The target was the putative regulatory protein JST12_15005 from Armatimonadota, possibly a single domain of it.

Target sequence: MSPILNVGFNNYVVTDKVVALVSSESAPMRRMVQILRKEGKVIDATQGRRTRSVLFTSGDGIVLSAISQETLAKRLTGGDNTVGESEEDEE

Starting nanobody, numbered sequentially along the chain: QVQLQESGGGLVQPGGSLRLSCIASGRTSSIIYIGWFRQVPGKERTFVSGIIWGTGITYYVNSVKGRFTISRDRAKNTVYLQMNSLKPEDTAVYYCAALLRGDDDGYWGQGTQVTVSS

Here is the predicted structure of the unmutated complex.
């Protein structure tokens, strides 16, 4: 398992700090993101692209990625975590 | 499918306490996260506190941190929100919501009214 996870656009999170990885599509997630952003608790790794996933961390903040939770899960379990593949989900 | 039922709302004076419960039924083994949200008339539901089901790690908005405590009892499929030092601005309908593995939609309860007034 890599000690760092590529979450898009050459942004990385420390793998040991990732607690949960969920889709960003639901209304509860969108509302949570809205308020946590206002409180400075969001690391936005989307570069303005559509948010696809939310990473819960062991701190009190969250990370937003334009990469799907499925693709990020594959990277966590030993899939391709290469530098430079940092944009949207490969659909 | 998951069904959520809130309880424990009511009328209290400023400085008082309430404990909300959110009981989950149905496909509870798929729950990843349960959060509490609140809504005042004319505004959108807003996040209050959340808990990761498997690890117990918790999240709070700044305005409730130190006053509210979220917890879970996995044996009872229940999430609690202990609300202490209540203020009039905490008056709202409180909803719980759940996110499930493999489902992009969230599931909402029906809400419980909390009123903090002299």
């Amino acid at each position: 398992m890599s000690p760092i996870l590529n979450v898009g656009f050459n942004n990385y999170v420390v793998t040991d700090k990732v607690v949960a990885l969920v889709s960003s599509e639901s209304a509860p997630m969108r509302r949570m993101v809205q308020i946590l952003r206002k409180e400075g608790k969001v690391i936005d790794a989307t570069q303005g692209r559509r948010t696809r996933s939310v990473l819960f961390t062991s701190g009190d903040g969250i990370v937003l990625s334009a990469i799907s939770q499925e693709t990020l899960a594959k990277r966590l379990t030993g899939g391709d975590n290469t530098v430079g593949e940092s944009e949207e989900d490969e659909e | 499918q998951v069904q959520l039922q809130e309880s424990g709302g009511g009328l209290v004076q400023p400085g008082g306490s309430l404990r909300l419960s959110c009981i989950a039924s149905g496909r509870t083994s798929s729950i990843i996260y349960i959060g509490w949200f609140r809504q005042v008339p004319g505004k959108e539901r807003t996040f209050v506190s959340g808990i990761i089901w498997g690890t117990g790690i918790t999240y709070y908005v700044n305005s409730v941190k130190g006053r509210f405590t979220i917890s879970r009892d996995r044996a009872k499929n229940t999430v609690y929100l202990q609300m202490n030092s209540l203020k009039p601005e905490d008056t709202a309908v409180y909803y719980c919501a759940a996110l499930l593995r493999g489902d992009d939609d969230g599931y909402w309860g029906q809400g419980t009214q909390v009123t903090v007034s002299s």

Nothing was tested at the bench, so all structures and effects on binding are a model's predictions.

## Variant 1: position 59

After the swap of tyrosine 59 to proline in CDR2, the binder was predicted to hold the target far more loosely than the reference, which was the starting design. Tyr59 had packed against the target's Met32, Phe56 and Asp60 and hydrogen-bonded to the backbone of Thr57. With proline, no reliable binding pose emerged. Proline has neither tyrosine's reach nor its hydroxyl, and it may also have strained the binder's backbone.

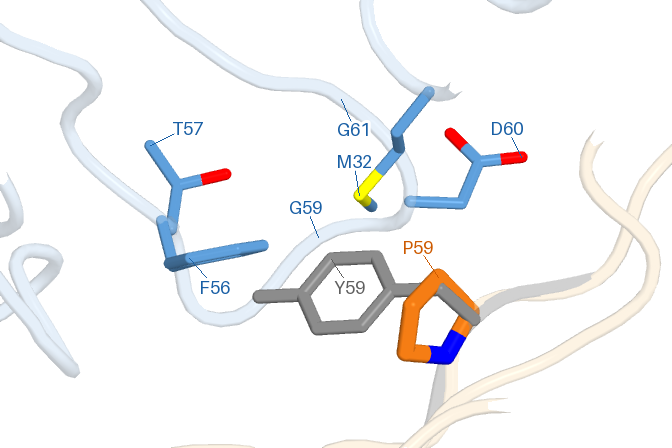
Tyrosine 59 to proline, laid onto the earlier pose near target Met32, Phe56, Thr57 and Asp60, with the old side chain gray, the new one orange and target residues blue. Dashes in these pictures mark polar contacts in a single prediction; the description keeps to bonds found in a majority of the models.

## Variant 2: position 57

The predicted effect of swapping isoleucine 57 to glycine, also in CDR2, was weaker binding. Ile57 had rested on the target's Val19 and Ser58, whereas glycine made no lasting contact. The binder's Tyr59 also lost target Met32, and its Leu99 lost target Pro28. Removing the side chain probably uncovered a small hydrophobic patch and loosened the loop.

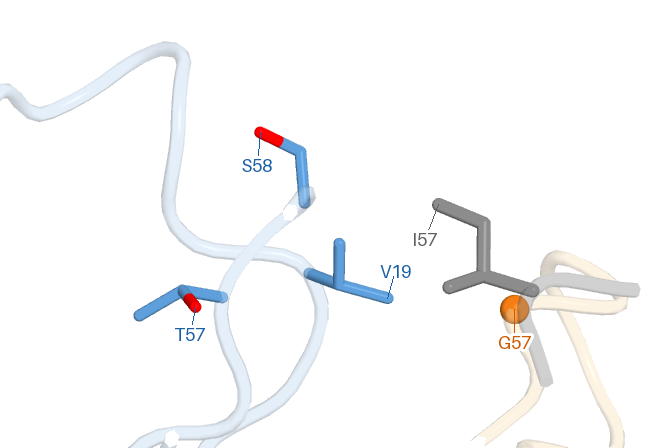
Isoleucine 57 to glycine, beside target Val19, Thr57 and Ser58.

## Variant 3: position 99

With leucine 99 to tyrosine in CDR3, the modelled complex was much less stable. Leu99 had packed on Pro28 and Met29, near the start of a target helix. The tyrosine variant could not be placed on the target with confidence, suggesting that a long, rigid ring did not fit the space leucine had used.

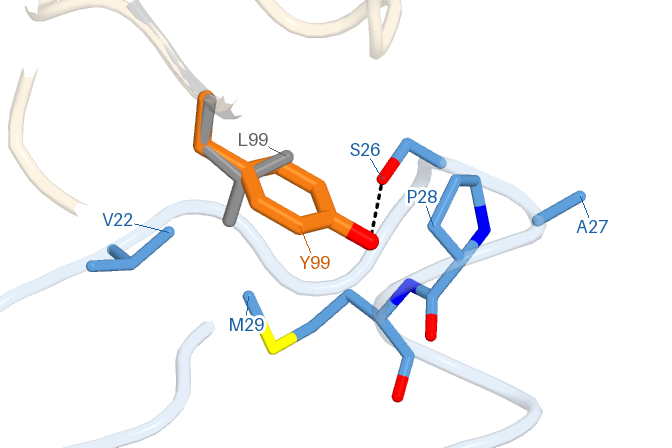
Leucine 99 to tyrosine, near target Val22, Ser26, Pro28 and Met29.

## Variant 4: position 99

Swapping leucine 99 to phenylalanine left the binder with a far looser predicted hold than the reference had. Leucine's fit against target Pro28 and Met29 again gave way to an uncertain pose. Since phenylalanine lacks tyrosine's hydroxyl, the bulk of the ring was the likelier problem in both variants.

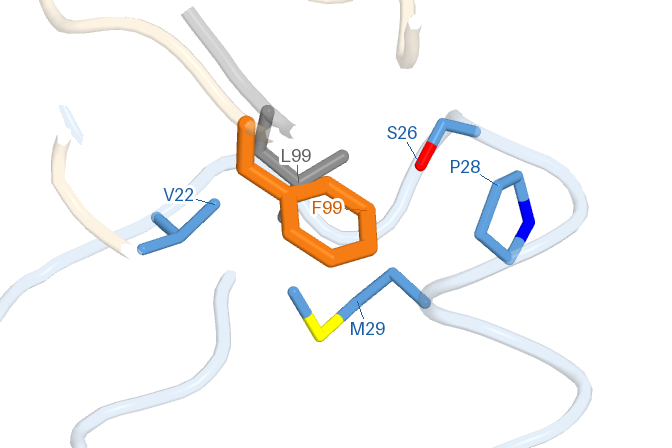
Leucine 99 to phenylalanine, near target Val22, Pro28 and Met29.

## Variant 5: position 106

The expected effect of glycine 106 to histidine in CDR3 was much weaker binding. Gly106 had only grazed the target's Ser26 and Pro28, yet with histidine the model found no dependable pose. Glycine may have mattered for the room it left, or for backbone angles that other residues adopt poorly.

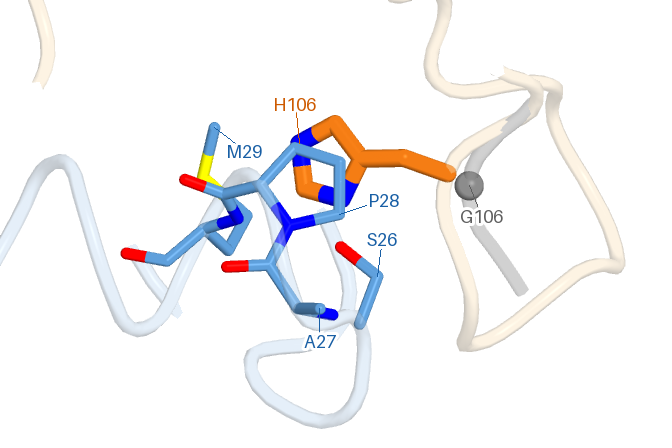
Glycine 106 to histidine, laid onto the earlier pose near target Ser26 and Pro28.

## Variant 6: position 33

Once the binder acquired tyrosine 33 to phenylalanine in CDR1, the complex was predicted to be more stable. Tyr33 had packed on the target's Met29, Met32 and Phe56, and Phe33 kept the contacts with Met32 and Phe56. The contacts alone did not explain the gain. Plausibly the hydroxyl, which made no hydrogen bond to the target, had been costly to bury among greasy side chains. This variant became the reference.

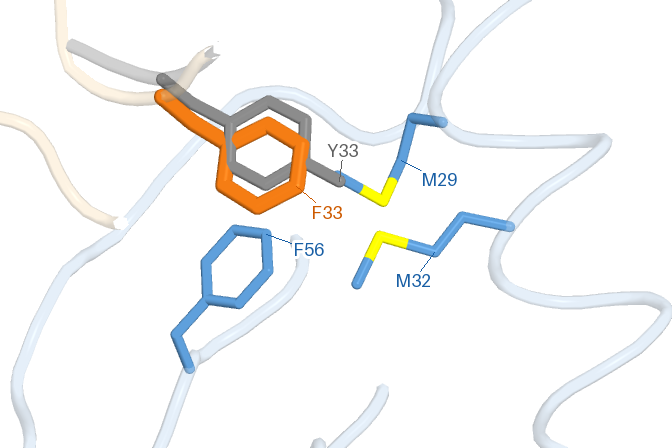
Tyrosine 33 to phenylalanine, against target Met29, Met32 and Phe56.

## Variant 7: position 104

After aspartate 104 to leucine in CDR3, the binder was expected to grip far more loosely than the new reference. Asp104 had hydrogen-bonded to the target's Ser23, packed on Glu25 and made a backbone-to-backbone hydrogen bond with Ser26. The leucine variant had no trustworthy pose. A purely hydrocarbon side chain cannot hydrogen-bond to serine and probably suited this polar stretch poorly.

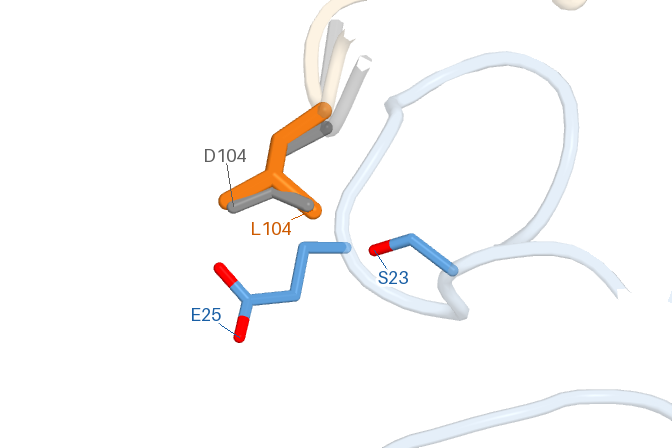
Aspartate 104 to leucine, laid onto the earlier pose near target Ser23 and Glu25.

## Variant 8: position 106

Binding was predicted to become much weaker with the swap of glycine 106 to tryptophan. Where glycine had lightly brushed target Ser26 and Pro28, the largest side chain left the binder without a convincing pose. This echoed histidine, although two bulky replacements could not distinguish crowding from a need for glycine's flexible backbone.

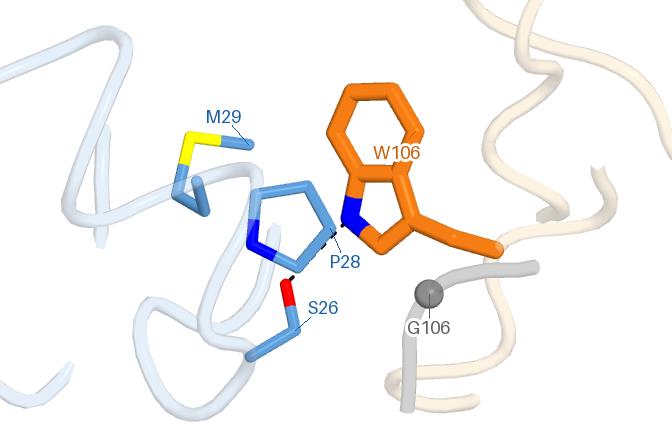
Glycine 106 to tryptophan, near target Ser26, Pro28 and Met29.

## Variant 9: position 104

With aspartate 104 to tyrosine, the computed complex was less stable. Tyr104 packed on the target's Ser23, but the hydrogen bonds to Ser23 and Ser26 were gone, as was the contact with Glu25. The drop was smaller than with leucine. Tyrosine's hydroxyl sits at the end of a long side chain and was probably misplaced for bonding to the serine.

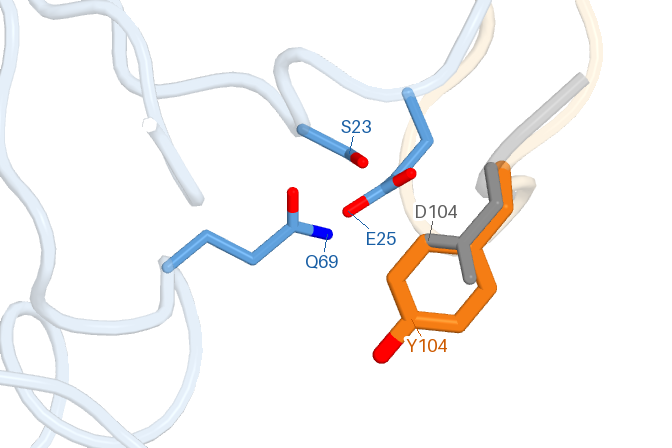
Aspartate 104 to tyrosine, near target Ser23, Glu25 and Gln69.

## Variant 10: position 59

Following tyrosine 59 to aspartate, the binder's modelled hold was far looser than that of the reference. The binder sat differently on the target: Asp59 packed on Ile35 and formed a salt bridge with Lys38, replacing tyrosine's contacts with Met32, Phe56, Thr57 and Asp60. A short, negative side chain was probably a poor match for the original site, which was partly hydrophobic and already held the acidic Asp60.

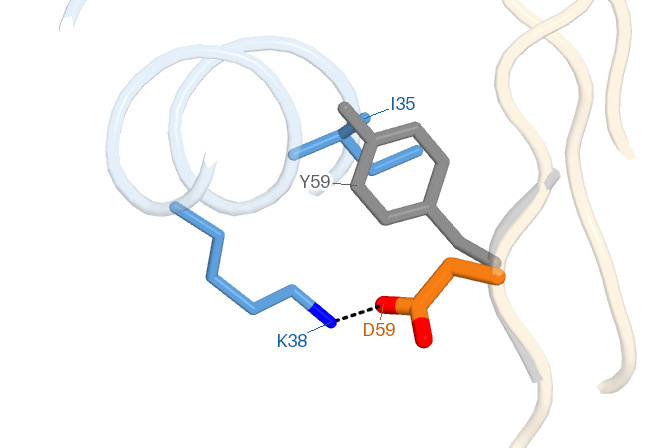
Tyrosine 59 to aspartate, with the old binder laid onto the new pose, near target Ile35 and Lys38.

## Variant 11: position 59

The computed effect of tyrosine 59 to leucine was much weaker binding. Leu59 still packed on the target's Phe56, but lost Met32, Asp60 and the hydrogen bond to the Thr57 backbone. Elsewhere, the binder's framework residue Trp108 came away from target Ala27. Hydrophobic character alone was apparently no substitute for tyrosine's flat ring and polar tip.

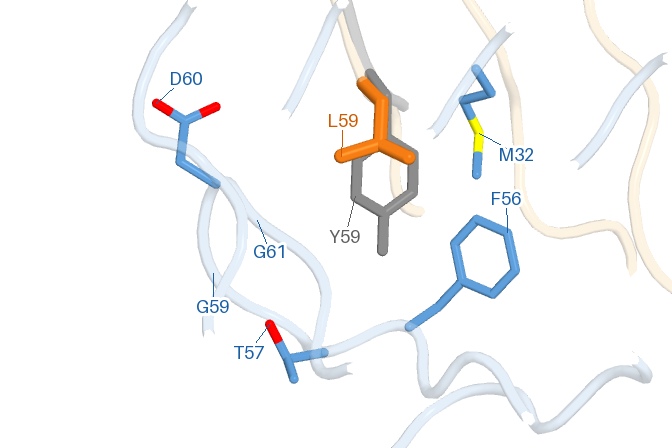
Tyrosine 59 to leucine, near target Met32, Phe56, Thr57 and Asp60.

## Variant 12: position 104

When the binder took on aspartate 104 to histidine, the complex was predicted to be about as stable as before. His104 hydrogen-bonded to the target's Ser23 and packed against it, though it lost the Glu25 contact and the backbone bond with Ser26. Set beside leucine and tyrosine, this suggested that the bond to Ser23 mattered more than a negative charge. With no gain, the reference kept Asp104.

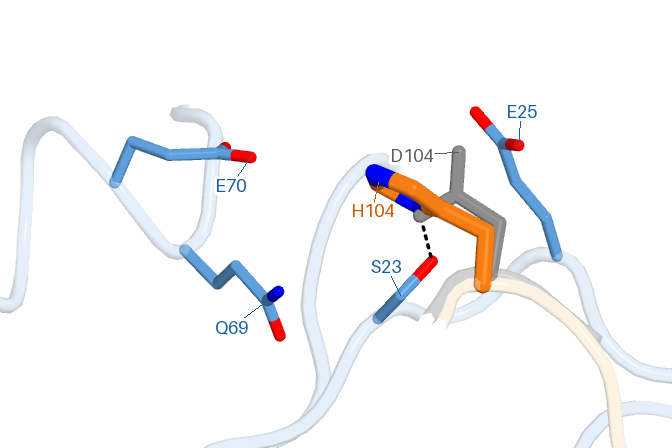
Aspartate 104 to histidine, near target Ser23, Glu25, Gln69 and Glu70.

## Variant 13: position 57

After isoleucine 57 to glycine, now in the Phe33 background, the binder was predicted to hold on more loosely than the reference. Isoleucine's packing on target Val19 and Ser58 vanished again, and glycine offered no consistent replacement. No other contacts were lost this time, which strengthened the inference that Ile57 contributed in its own right.

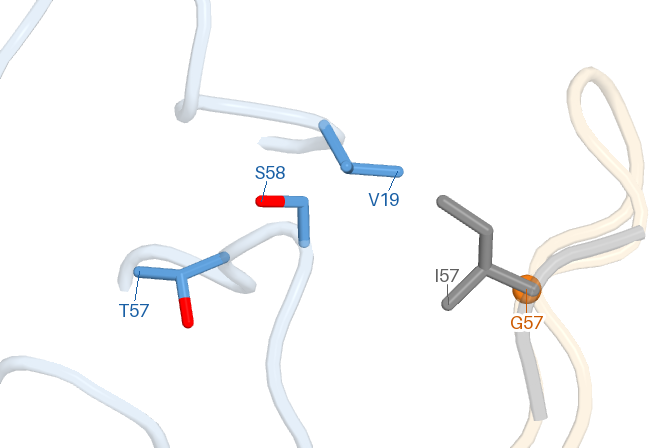
Isoleucine 57 to glycine, next to target Val19 and Ser58.

## Variant 14: position 32

The modelled effect of isoleucine 32 to proline in CDR1 was much weaker binding. Pro32 packed on Val22 in a target strand, as isoleucine had, but other contacts shifted. The binder's Asp104 lost its hydrogen bonds to target Ser23 and Ser26, and its Tyr59 left target Met32, while its Arg101 gained a contact with target Gln69. Proline may have reshaped CDR1 enough to displace the neighboring CDR3.

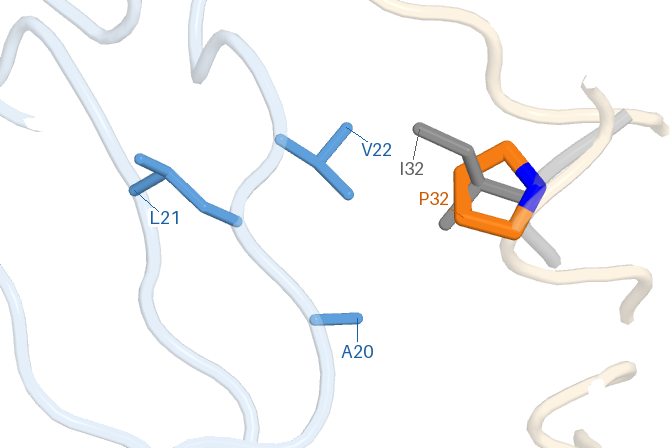
Isoleucine 32 to proline, near target Ala20, Leu21 and Val22.

## Variant 15: position 32

With isoleucine 32 to phenylalanine, the complex was expected to be less stable. Phe32 kept target Val22 and also reached Phe56. However, the binder's Ile52 lost target Ala20, its Tyr59 lost target Met32, and its Asp104 hydrogen-bonded to target Ser24 instead of Ser23. The larger ring seemed to gain contact at its neighbors' expense. Both swaps at this position had disturbed the bond to Ser23.

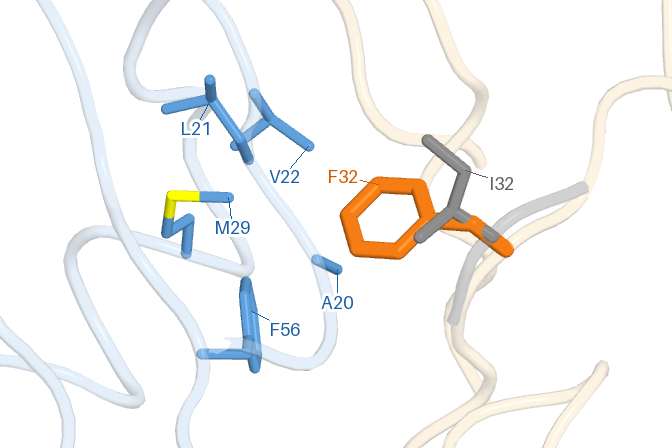
Isoleucine 32 to phenylalanine, near target Ala20, Val22 and Phe56.

## Variant 16: position 99

After leucine 99 to aspartate, the binder's predicted hold was looser than that of the reference, where Leu99 packed only on target Pro28. Asp99 instead hydrogen-bonded to Ser26 and packed on Met29. The binder's Phe33 gained target Met29, while its Ile52 lost Val19 and its Tyr59 lost Met32. Aspartate seemed to fit better than the aromatic rings had, but one hydrogen bond probably did not repay placing a charge in mostly nonpolar surroundings.

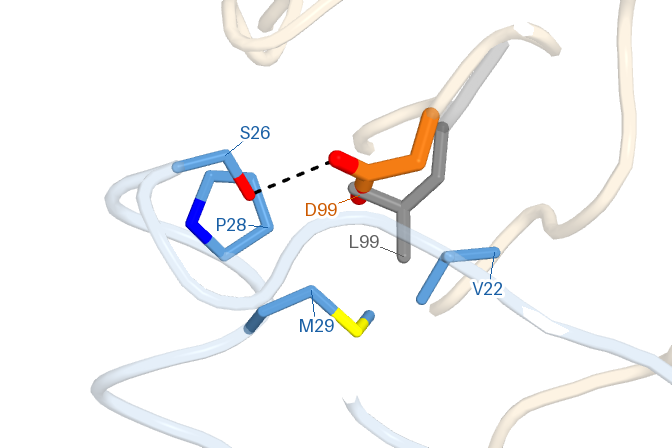
Leucine 99 to aspartate, near target Ser26, Pro28 and Met29.

## Variant 17: position 99

The predicted effect of leucine 99 to valine was stronger binding. Although smaller, Val99 packed on the target's Val22, Pro28 and Met29, where leucine had met only Pro28. The binder's Phe33 also regained target Met29. Its Tyr59 lost target Met32, so that contact appeared dispensable. A compact, branched hydrocarbon probably let the surfaces settle together without crowding or a buried charge. This variant, carrying Phe33 and Val99, became the reference.

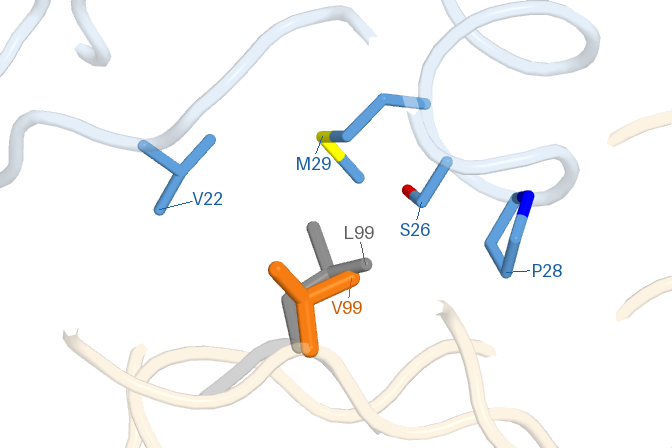
Leucine 99 to valine, against target Val22, Pro28 and Met29.

## Variant 18: position 59

Once the binder acquired tyrosine 59 to phenylalanine, the modelled complex was less stable. Phe59 stayed on the target's Phe56 but lost the Asp60 contact and the hydrogen bond to the Thr57 backbone. This swap isolated the hydroxyl, which appeared useful here, unlike at position 33, because it had a partner. The loss was milder than with proline, aspartate or leucine, suggesting that the ring contributed too.

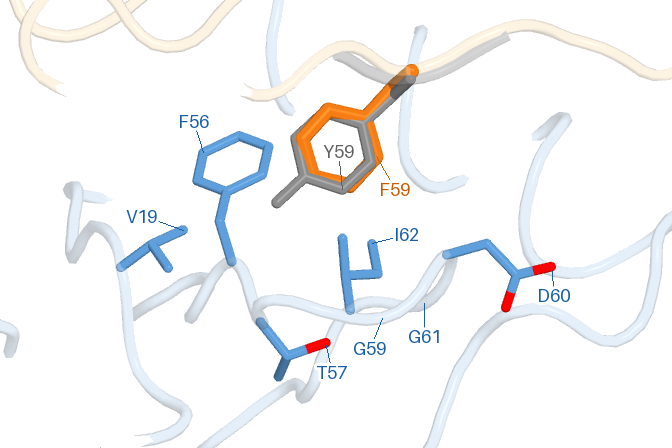
Tyrosine 59 to phenylalanine, near target Phe56, Thr57 and Asp60.

## Variant 19: position 59

After tyrosine 59 to serine, the binder was predicted to hold the target far more loosely than the reference. Ser59 only skimmed target Leu36, giving up Phe56, Thr57 and Asp60. In the binder's framework, Glu44 lost its packing on target Arg31, and Trp108 lost Ala27 while gaining Arg31. Serine's hydroxyl was presumably too close to the backbone to reach tyrosine's partner.

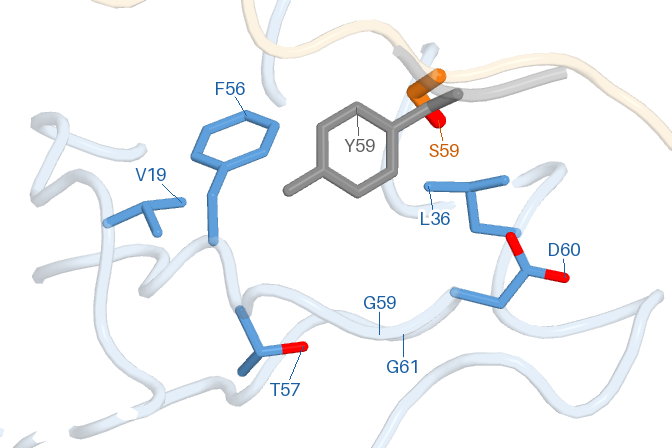
Tyrosine 59 to serine, near target Leu36, Phe56, Thr57 and Asp60.

## The resulting design

The best design was variant 17, which combined tyrosine 33 to phenylalanine with leucine 99 to valine. It was predicted to bind far better than the starting nanobody, with a confidently modelled interface.

Final sequence: QVQLQESGGGLVQPGGSLRLSCIASGRTSSIIFIGWFRQVPGKERTFVSGIIWGTGITYYVNSVKGRFTISRDRAKNTVYLQMNSLKPEDTAVYYCAAVLRGDDDGYWGQGTQVTVSS

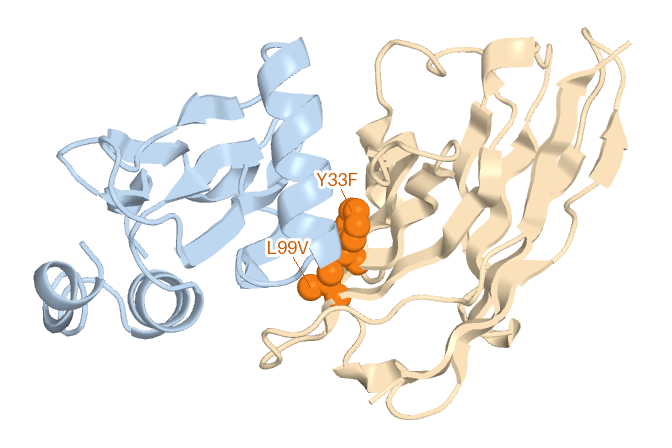
The whole final complex, with the target pale blue, the binder pale orange and the changed side chains, Phe33 and Val99, as orange spheres.

## What this target wants

The predictions favored closely fitted nonpolar side chains over the target's Val22, Pro28, Met29, Met32 and Phe56. On the binder, that meant phenylalanine at 33, a small branched residue at 99 and isoleucine at 32, with Ile57 covering target Val19 nearby. Both predicted gains came from making a side chain slightly smaller.

Polar groups were favored where they could reach a partner without disrupting that packing. Binder position 59 did best with tyrosine, whose ring met target Phe56 while its hydroxyl apparently bonded to the Thr57 backbone. Position 104 did best with aspartate or histidine, each hydrogen-bonded to target Ser23.

The framework also carried much of the modelled interface, though none of it was varied. The binder's Phe37, Phe47, Val61 and Trp108 covered the target's helical surface from Ala27 to Leu36. Its Glu44 and Lys65 formed salt bridges with target Arg31 and Asp60, respectively, and its Tyr60 and Asn62 hydrogen-bonded to target Lys41.

The predictions argued against aromatic rings or aspartate at binder position 99, bulky replacements for Gly106, proline or phenylalanine at 32, glycine at 57, leucine or tyrosine at 104, and every replacement tried for Tyr59. They favored preserving the existing fit over adding a contact that displaced its neighbors.